# Tuning a nanobody against a DUF4286 protein

The target is a DUF4286 domain-containing protein from Bacteroidota: MIVFNTTFHIDETLQDEFIEYILQEFIPMSTKSGILTSARFARIYGSNKDEGLSFAMEFQVETIELLEKWNKEESNYVYNLLMDKFKEKLVGFSTVLQTIDY

The starting nanobody, numbered sequentially rather than by an antibody scheme: QVQLQESGGGLVQAGGSLRLSCAASGSSIYFLNLGWYRQAPGKEREFVAAIDFLGWTKYADSVKGRFTISRDNAKNTVYLQMNSLKPEDTAVYYCAVIRDYGRGADYWGQGTQVTVSS

A model of the two together, with the target as the first chain:
């Protein structure tokens, strides 16, 4: 199982608008094809208000090949809309994780 | 495992430009996060720039607006475009695979020397 995580950092004055957009638009668009599933969106505990707020946006993907397919076919549209809305106020950094079964 | 080879360093006058390349072999960089570090003589290695697999970038404050990191996954290569170079940019530049959450590096290249004359 592959986990696709993006840590977002956003100015605190945009928190409510950002959360609403992620829940109402970004997650539905990102999961529309069924390649990305099991969305989990959370604020990172201990974020400093004066420096902005950090959030974790997490999806599951069955295989790395499916994540590559999603990235080639869907990622640009979804992330370009996100960046157009929040512009330089939003930055992110993404990681790909492989779960270790136990 | 992934192996990294830097190139494109050299001598350049202040205000000039250089483009560094980091060719990767052994594994695809497609889902790797990559970056550049540099080390001047007698100093610790310092972060310069990073790019994740989606194309998000981070820069050290000292290089923002002058340096641009990019990637070409088809060529398995990462680039650092360095403009408006200053003597204080003189260093050995290392390409690196960035750890999860951008906290340091797992693998390093051998480095390429950049020398900026006044």
């Amino acid at each position: 199982m592959i986990v696709f995580n993006t840590t977002f950092h956003i100015d605190e004055t945009l928190q409510d608008e950002f959360i609403e957009y992620i829940l109402q638009e970004f997650i539905p668009m990102s999961t529309k094809s069924g390649i990305l599933t099991s969305a989990r969106f959370a604020r990172i505990y201990g974020s400093n208000k004066d420096e902005g707020l950090s959030f974790a946006m997490e999806f599951q993907v069955e295989t790395i090949e499916l994540l590559e397919k999603w990235n080639k076919e869907e990622s640009n549209y979804v992330y370009n809309l996100l960046m157009d809305k929040f512009k330089e106020k939003l930055v992110g950094f993404s990681t790909v994780l492989q779960t270790i079964d136990y | 495992q992934v192996q990294l080879q830097e190139s494109g360093g050299g001598l350049v006058q202040a205000g000039g430009s250089l483009r560094l390349s980091c060719a990767a072999s052994g594994s695809s960089i497609y889902f790797l996060n990559l970056g550049w570090y540099r080390q001047a003589p007698g100093k610790e290695r310092e972060f310069v720039a990073a790019i994740d697999f989606l194309g998000w970038t981070k820069y050290a404050d000292s290089v923002k607006g002058r340096f641009t990191i990019s990637r070409d996954n088809a060529k398995n290569t990462v680039y650092l475009q360095m403009n408006s170079l200053k003597p204080e940019d003189t260093a050995v530049y290392y390409c690196a695979v960035i750890r999860d959450y951008g906290r340091g590096a797992d693998y390093w290249g051998q480095g390429t020397q950049v020398t900026v004359s006044s």

All structures and binding effects here are computed and would need confirming by experiment.

## 1. Positions 30, 31, 54 and 101

Problem: Is predicted binding better, worse or tied with Tyr30→Gly, Phe31→Asn, Leu54→Tyr and Tyr101→His in the nanobody?

Solution: Far worse, so the starting design remains the parent sequence. The variant has no reliable pose to inspect. In the parent, Tyr30 and Phe31 lie against a target helix around Glu68, and Leu54 meets the target's Phe4 and Tyr79. Removing both CDR1 rings plausibly costs packing.

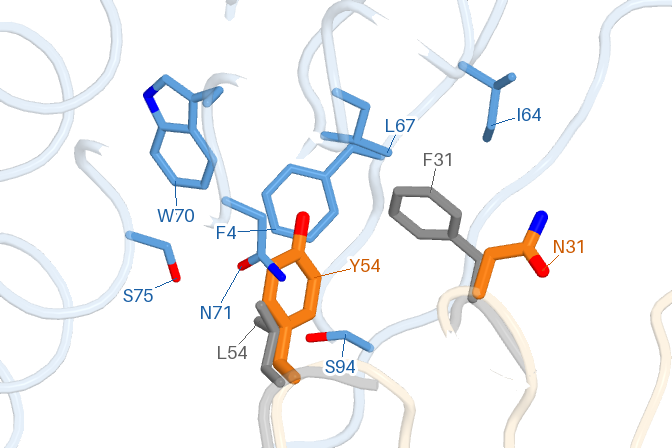
Leu54→Tyr and Phe31→Asn overlaid on the parent's pose, with old side chains gray, new ones orange and target residues such as Phe4 and Ile64 blue. Each close-up shows one of several predicted models, with close polar atoms joined by dashes; the discussion ignores those that don't recur across predictions.

## 2. Positions 28, 31, 54 and 56

Problem: Do Ser28→Phe, Phe31→Leu, Leu54→Val and Trp56→Phe enhance predicted binding?

Solution: Yes, greatly, and this variant becomes the parent. Phe28 reaches the target's Ile64, where serine made no lasting contact. Leu31 trades the target's Val96 for Asn71, while Val54 keeps Phe4 and Tyr79. Phe56 fills tryptophan's largely hydrophobic site, lined by the target's Phe8, Tyr79, Met83 and Leu90 to Gly92, and adds Thr6. The backbones of binder residues 30 and 53 now hydrogen-bond to Asn71. The fit seems closer, though no single mutation can claim the credit.

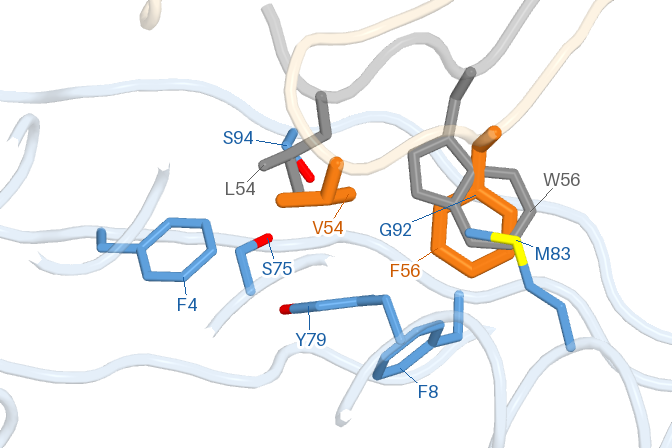
Trp56→Phe and Leu54→Val with the target's Phe4, Phe8, Tyr79 and Met83.

## 3. Position 30

Problem: Does Tyr30→Ser improve predicted affinity?

Solution: Yes, it improves, and Ser30 is carried forward. Tyrosine rested on the target's Glu68 and Lys72. Serine instead hydrogen-bonds to Glu68 through its side chain and keeps the backbone bond to Asn71, while the binder's Phe28 gains contact with Glu68. A small hydroxyl group appears to suit this polar stretch of helix better than a ring.

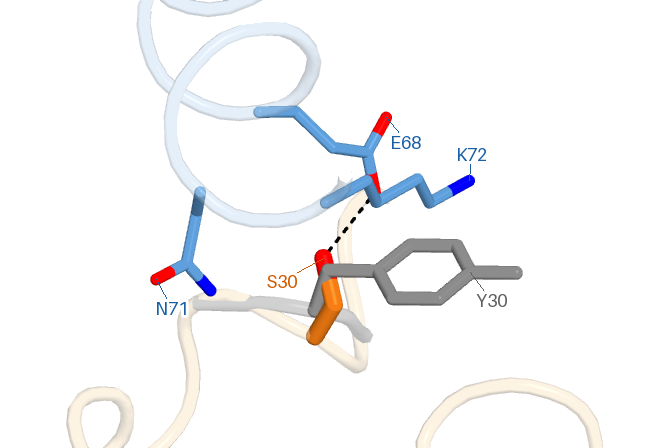
Tyr30→Ser beside the target's Glu68, Asn71 and Lys72.

## 4. Positions 28, 34, 54 and 101

Problem: What happens to binding with Phe28→Asp, Leu34→Met, Val54→Asn and Tyr101→Glu?

Solution: Predicted binding falls sharply, and the parent stays. Asp28 replaces a well-packed ring with a negative charge near the target's Glu68, a likely repulsion, and the binder's Ser30 loses its hydrogen bonds. Glu101 drops tyrosine's bond to the target's Thr7 backbone. Asn54 bonds to the target's Ser75 and Ser94 without rescuing the variant, and residue 34 stays off the interface.

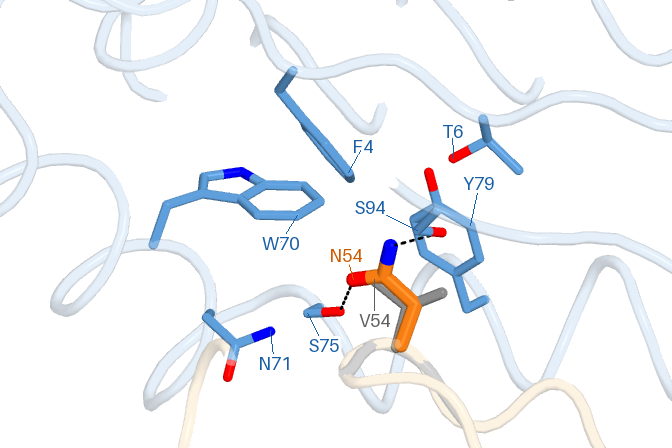
Val54→Asn with the target's Phe4, Ser75, Tyr79 and Ser94.

## 5. Positions 33, 52, 99 and 101

Problem: Better, worse or tied: how does the variant with Asn33→Ser, Asp52→Glu, Arg99→Lys and Tyr101→Lys compare?

Solution: Worse in the prediction, so it is dropped. Asn33 and Asp52 both touch the target's Phe93 and hydrogen-bond to the backbone of Ser94, in a strand. Ser33 is apparently too short to reach, and Glu52 keeps the backbone bond but loses aspartate's bond to the Ser94 side chain. Neither lysine holds on to the target.

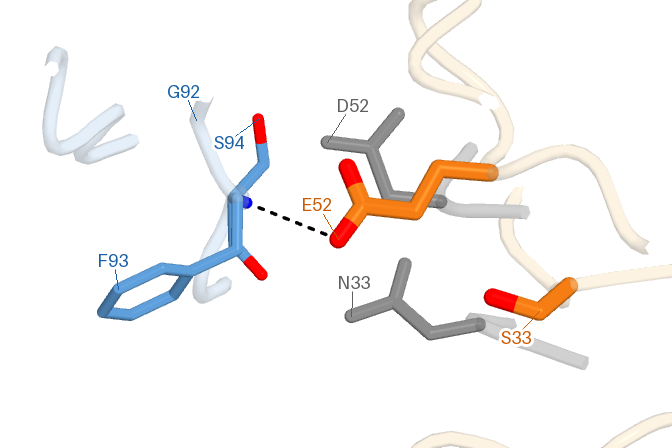
Asp52→Glu and Asn33→Ser beside the target's Gly92, Phe93 and Ser94.

## 6. Positions 33, 56 and 101

Problem: Is binding enhanced by Asn33→Asp, Phe56→Val and Tyr101→Ile?

Solution: No, it is predicted to be greatly diminished, and the parent stands. No dependable pose emerges, so explanations are tentative. Valine probably underfills the site of Phe56, aspartate lacks the hydrogen-bond donor of Asn33, and isoleucine lacks the hydroxyl of Tyr101.

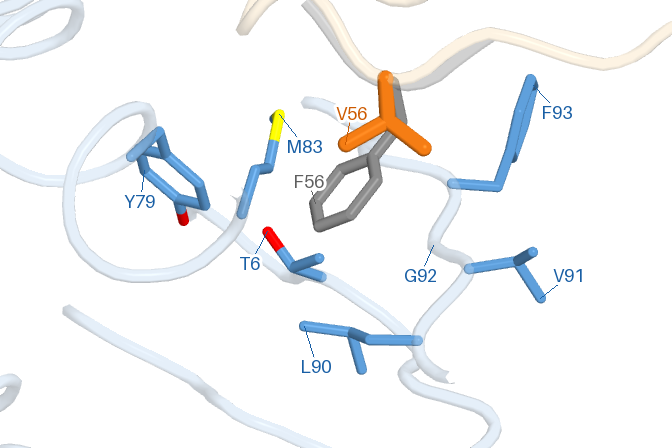
Phe56→Val overlaid on the parent's pose, near the target's Tyr79, Met83 and Leu90.

## 7. Positions 54, 99 and 101

Problem: Would Val54→Ile, Arg99→Ser and Tyr101→Met improve affinity?

Solution: No, predicted affinity drops, and the parent is kept. Ile54 adds the target's Ser94 to valine's contacts, but the binder's Phe56 slips off Thr6. Met101 loses the bond to the target's Thr7 and only grazes Phe93, which may contribute. Residue 99 is peripheral either way.

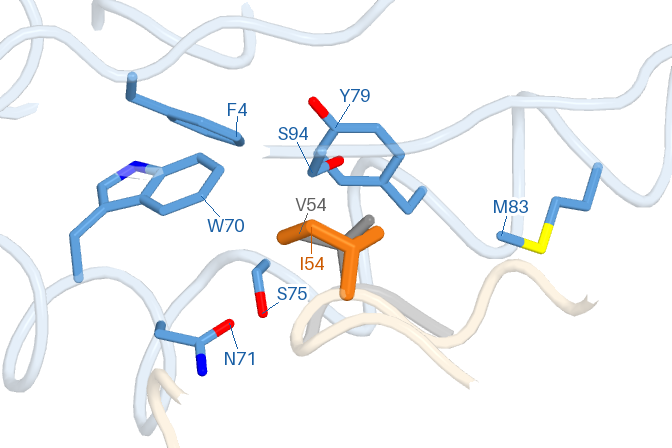
Val54→Ile with the target's Phe4, Tyr79 and Ser94.

## 8. Positions 28, 31, 53 and 100

Problem: Suppose we introduce Phe28→Asp, Leu31→Asn, Phe53→Leu and Asp100→Tyr. What does binding do?

Solution: It decreases steeply in the model, so none is kept. Leu53 retains the target's Phe4 and Ser94 but gives up Thr95, Val96 and the backbone bond to Asn71. Asp28 forms a salt bridge with the target's Lys72, yet again sits near Glu68. Asn31 bonds to the target's Ile64 backbone and Asn71, and Tyr100 reaches Thr95. These gains seem a poor exchange for hydrophobic packing.

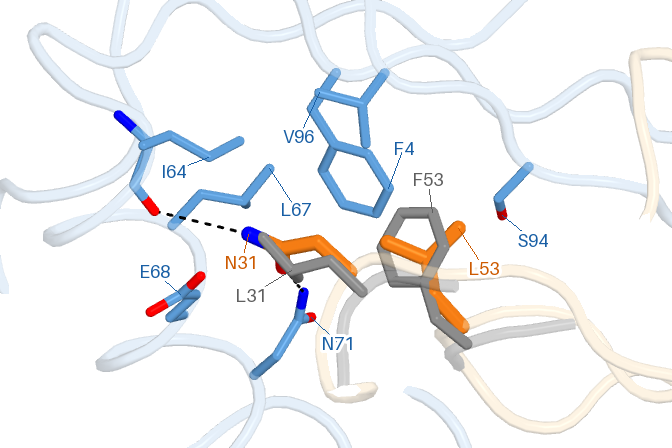
Leu31→Asn and Phe53→Leu with the target's Phe4, Ile64, Asn71 and Val96.

## 9. Positions 31, 56 and 101

Problem: Do Leu31→Met, Phe56→Asn and Tyr101→Trp make predicted binding better, worse or no different?

Solution: Much worse, leaving the parent in place. Of phenylalanine's partners on the target, Asn56 keeps only Gly92, and vacating that hydrophobic site is a likely cost. Met31 loses the target's Asn71. Trp101 spreads over the target's Thr7, Gly92 and Phe93, but without tyrosine's hydrogen bond.

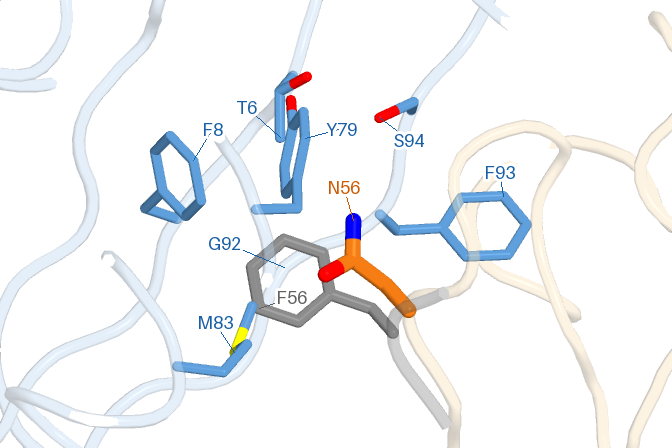
Phe56→Asn with the target's Phe8, Tyr79, Met83 and Gly92.

## 10. Positions 58, 101 and 103

Problem: Do Lys58→Arg, Tyr101→Glu and Arg103→Leu enhance binding?

Solution: Yes, predicted binding is enhanced, and this is the new parent. Arg58 hydrogen-bonds to the target's Gly92 backbone, where lysine had no stable contact. Glu101 exchanges the bond to the target's Thr7 for one to His9 and still touches Phe93. The binder's Ile98 settles onto Phe93, which Leu103 only brushes. The new bonds plausibly help, but Glu101 also appeared in the much weaker variant 4, so context matters.

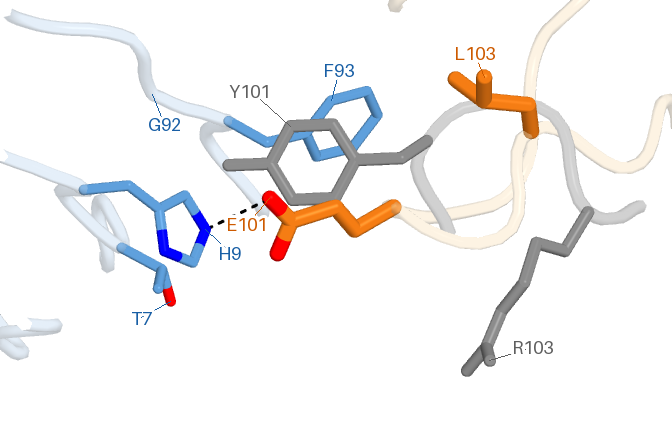
Tyr101→Glu and Arg103→Leu with the target's Thr7, His9 and Phe93.

## 11. Positions 28, 31 and 52

Problem: Does affinity improve with Phe28→Ser, Leu31→Phe and Asp52→Gly?

Solution: No, predicted affinity drops a long way, and the parent holds. Phe31 regains the target's Val96, but Ser28 leaves the helix and Gly52 has no side chain to bond with Ser94. The binder's backbone bonds to Asn71 disappear, as does Arg58's bond to Gly92, suggesting that both loops loosen.

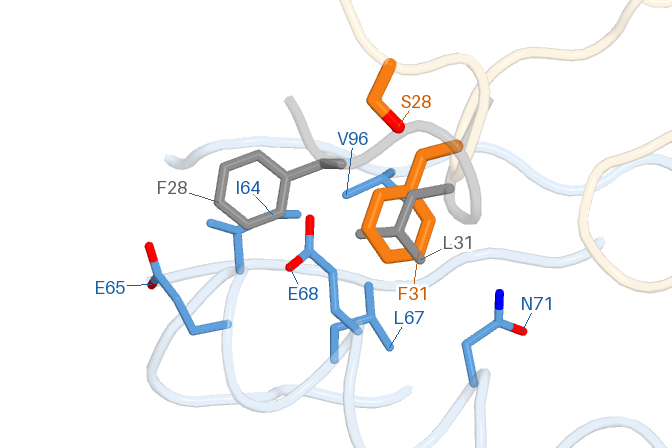
Leu31→Phe and Phe28→Ser with the target's Ile64, Glu68 and Val96.

## 12. Position 52

Problem: What happens to binding with Asp52→Ser alone?

Solution: Predicted binding decreases, so Asp52 stays. Aspartate rests on the target's Phe93 and bonds to both the backbone and side chain of Ser94, whereas serine merely skims Ser94. The binder's Phe53 and Arg58 also lose their bonds to Asn71 and Gly92. This isolated change suggests that Asp52 helps position CDR2 as a whole.

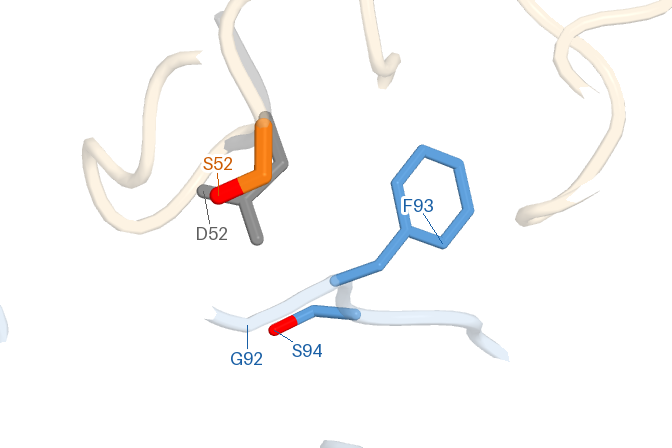
Asp52→Ser beside the target's Gly92, Phe93 and Ser94.

## 13. Positions 52, 56 and 103

Problem: Is the variant with Asp52→Tyr, Phe56→Val and Leu103→Ile better, worse or tied?

Solution: Far worse by prediction, and it is set aside. Tyr52 touches the target's Phe93 but makes no bond to Ser94. Val56 reaches only the target's Met83, apparently too small for its site. The binder's Arg58 and Ile98 lose their contacts too, and Ile103 stays clear of the target.

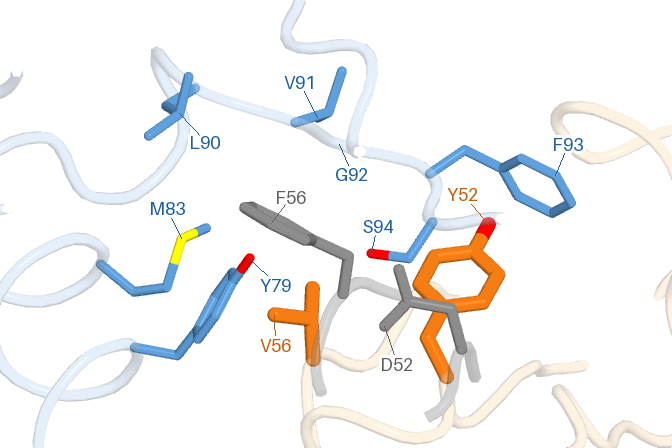
Phe56→Val and Asp52→Tyr with the target's Met83, Phe93 and Ser94.

## 14. Position 28

Problem: Is binding enhanced by Phe28→Leu?

Solution: No, predicted binding is essentially unaltered, and the parent keeps Phe28. Leucine still covers the target's Ile64 and Glu68, giving up only Glu65. A sizeable hydrophobic side chain seems sufficient here, aromatic or not.

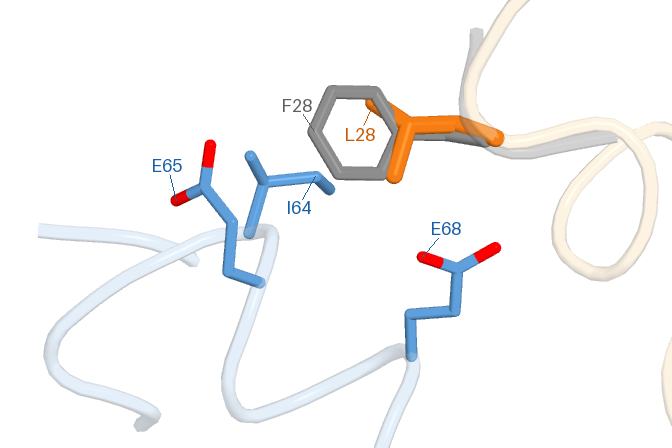
Phe28→Leu against the target's Ile64, Glu65 and Glu68.

## 15. Positions 30, 33 and 52

Problem: Can Ser30→Asn, Asn33→Met and Asp52→Thr improve affinity?

Solution: No, computed affinity drops heavily, and the parent is unchanged. Asn30 touches the target's Glu68 without serine's hydrogen bond. Met33 and Thr52 both stay on the target's Phe93, but neither bonds to Ser94, and the binder's Phe53 and Arg58 lose their bonds as well. Packing alone appears inadequate along this strand.

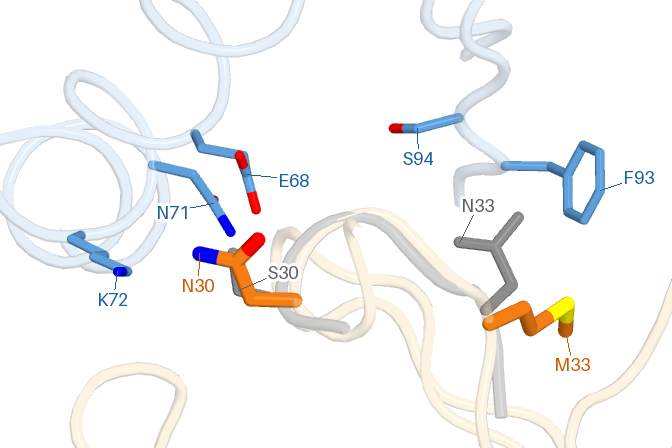
Ser30→Asn and Asn33→Met with the target's Glu68, Phe93 and Ser94.

## 16. Positions 33, 52 and 56

Problem: How does binding respond to Asn33→Asp, Asp52→Glu and Phe56→Lys?

Solution: Predicted binding decreases sharply, so the parent remains. The nanobody docks differently: Lys56 forms a salt bridge with the target's Glu68, Glu52 lies near that same negative charge, and Asp33 has no stable partner. A charge is probably unwelcome in the site Phe56 occupied, and the bonds to the target's Ser94 are gone too.

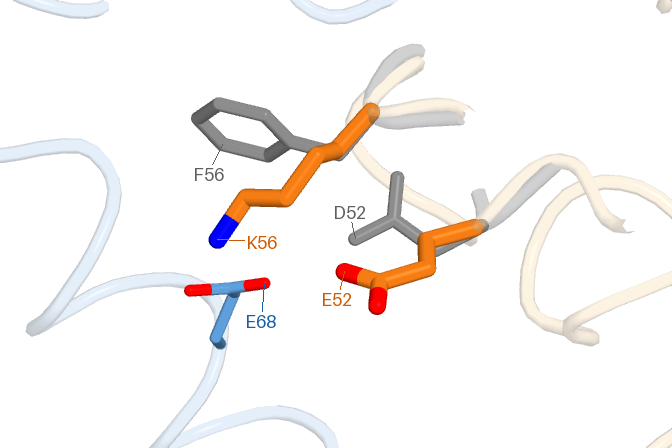
Phe56→Lys and Asp52→Glu near the target's Glu68, with the parent overlaid on the new pose.

## 17. Positions 31, 54 and 101

Problem: With Leu31→His, Val54→Tyr and Glu101→Met, is predicted binding better, worse or tied?

Solution: Much worse, and the parent carries on. His31 abandons the target's Ile64, Leu67 and Asn71, scarcely meeting Glu68, and Met101 loses the bond to His9. Tyr54 reaches further, to the target's Phe26 and Trp70, but the binder's Asp52 and Phe53 each lose a contact. The larger ring may nudge CDR2 out of place.

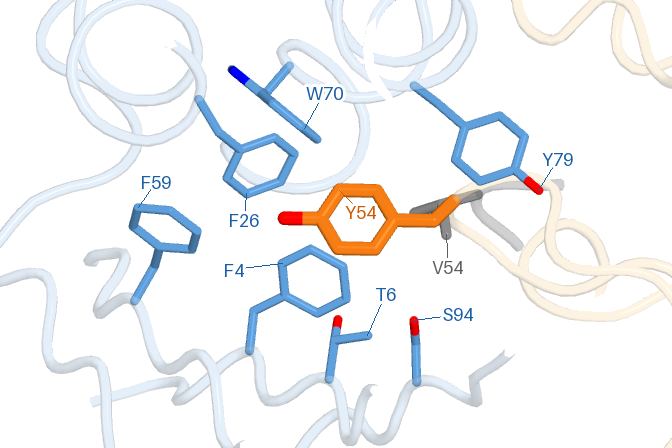
Val54→Tyr among the target's Phe4, Phe26, Trp70 and Tyr79.

## 18. Positions 28, 30 and 101

Problem: Do Phe28→Ser, Ser30→Tyr and Glu101→Tyr enhance binding?

Solution: No, predicted binding is diminished, and these reversions are dropped. Ser28 loses the target's Ile64 and Glu65. Tyr30 returns to the target's Lys72 at the expense of serine's bond to Glu68, consistent with variant 3. Tyr101 bonds to the target's Asn5 and Thr7 instead of His9, while the binder's Arg58 lets go of Gly92.

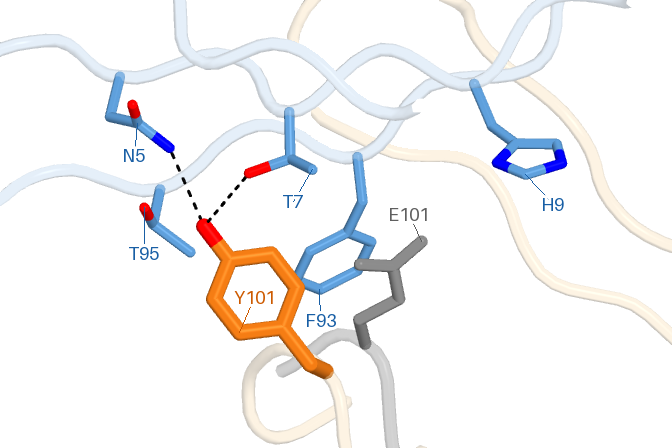
Glu101→Tyr with the target's Asn5, Thr7, His9 and Phe93.

## 19. Positions 29, 55 and 56

Problem: Would affinity improve with Ile29→Leu, Gly55→Val and Phe56→Asp?

Solution: No, predicted affinity drops steeply, and the parent is retained. Residues 29 and 55 only brush the target before and after. Asp56 loses all of phenylalanine's packing, probably because burying a carboxylate beside the target's Phe8, Met83 and Leu90 is costly.

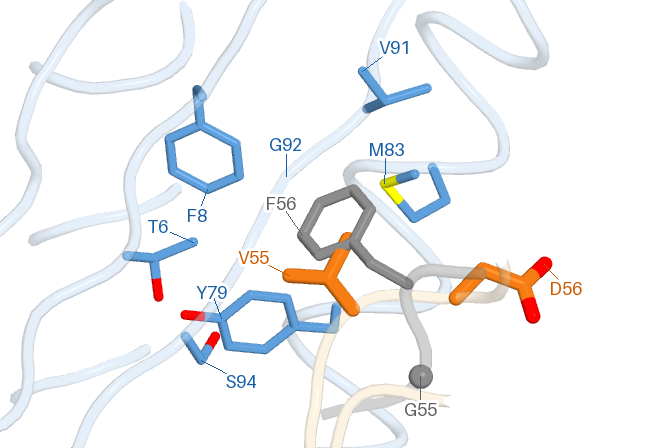
Phe56→Asp and Gly55→Val with the target's Phe8, Tyr79 and Met83.

## What the predictions favor

The best design is variant 10, which also carries the mutations of variants 2 and 3. It has a confidently modelled interface and is predicted to bind far better than the start.

Its sequence: QVQLQESGGGLVQAGGSLRLSCAASGSFISLLNLGWYRQAPGKEREFVAAIDFVGFTRYADSVKGRFTISRDNAKNTVYLQMNSLKPEDTAVYYCAVIRDEGLGADYWGQGTQVTVSS

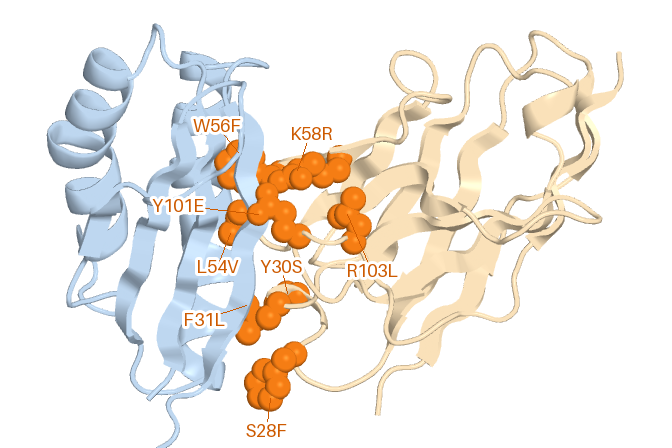
The final complex, with the target pale blue, the binder pale orange and side chains that differ from the start as orange spheres.

The predictions favor a hydrophobic CDR2, with Phe53 on the target's Phe4 and Val96, a compact Val54 against Phe4 and Tyr79, and Phe56 among Phe8, Tyr79, Met83 and Leu90. Every variant with a small, polar or charged residue at 56 fares far worse, though each carries other mutations.

Along the target's strand from Gly92 to Ser94, they favor well-placed hydrogen bonds from the binder's Asn33, Arg58 and especially Asp52. In CDR3, Ile98 rests on the target's Phe93 and Glu101 bonds to His9.

Against the target's helix, they favor phenylalanine or leucine at binder position 28, a small serine at 30 to bond with Glu68, and leucine at 31. They argue against a negative charge at 28, polar residues at 31, a bulky ring at 54, and giving up hydrophobic packing or the Ser94 bonds for new contacts elsewhere.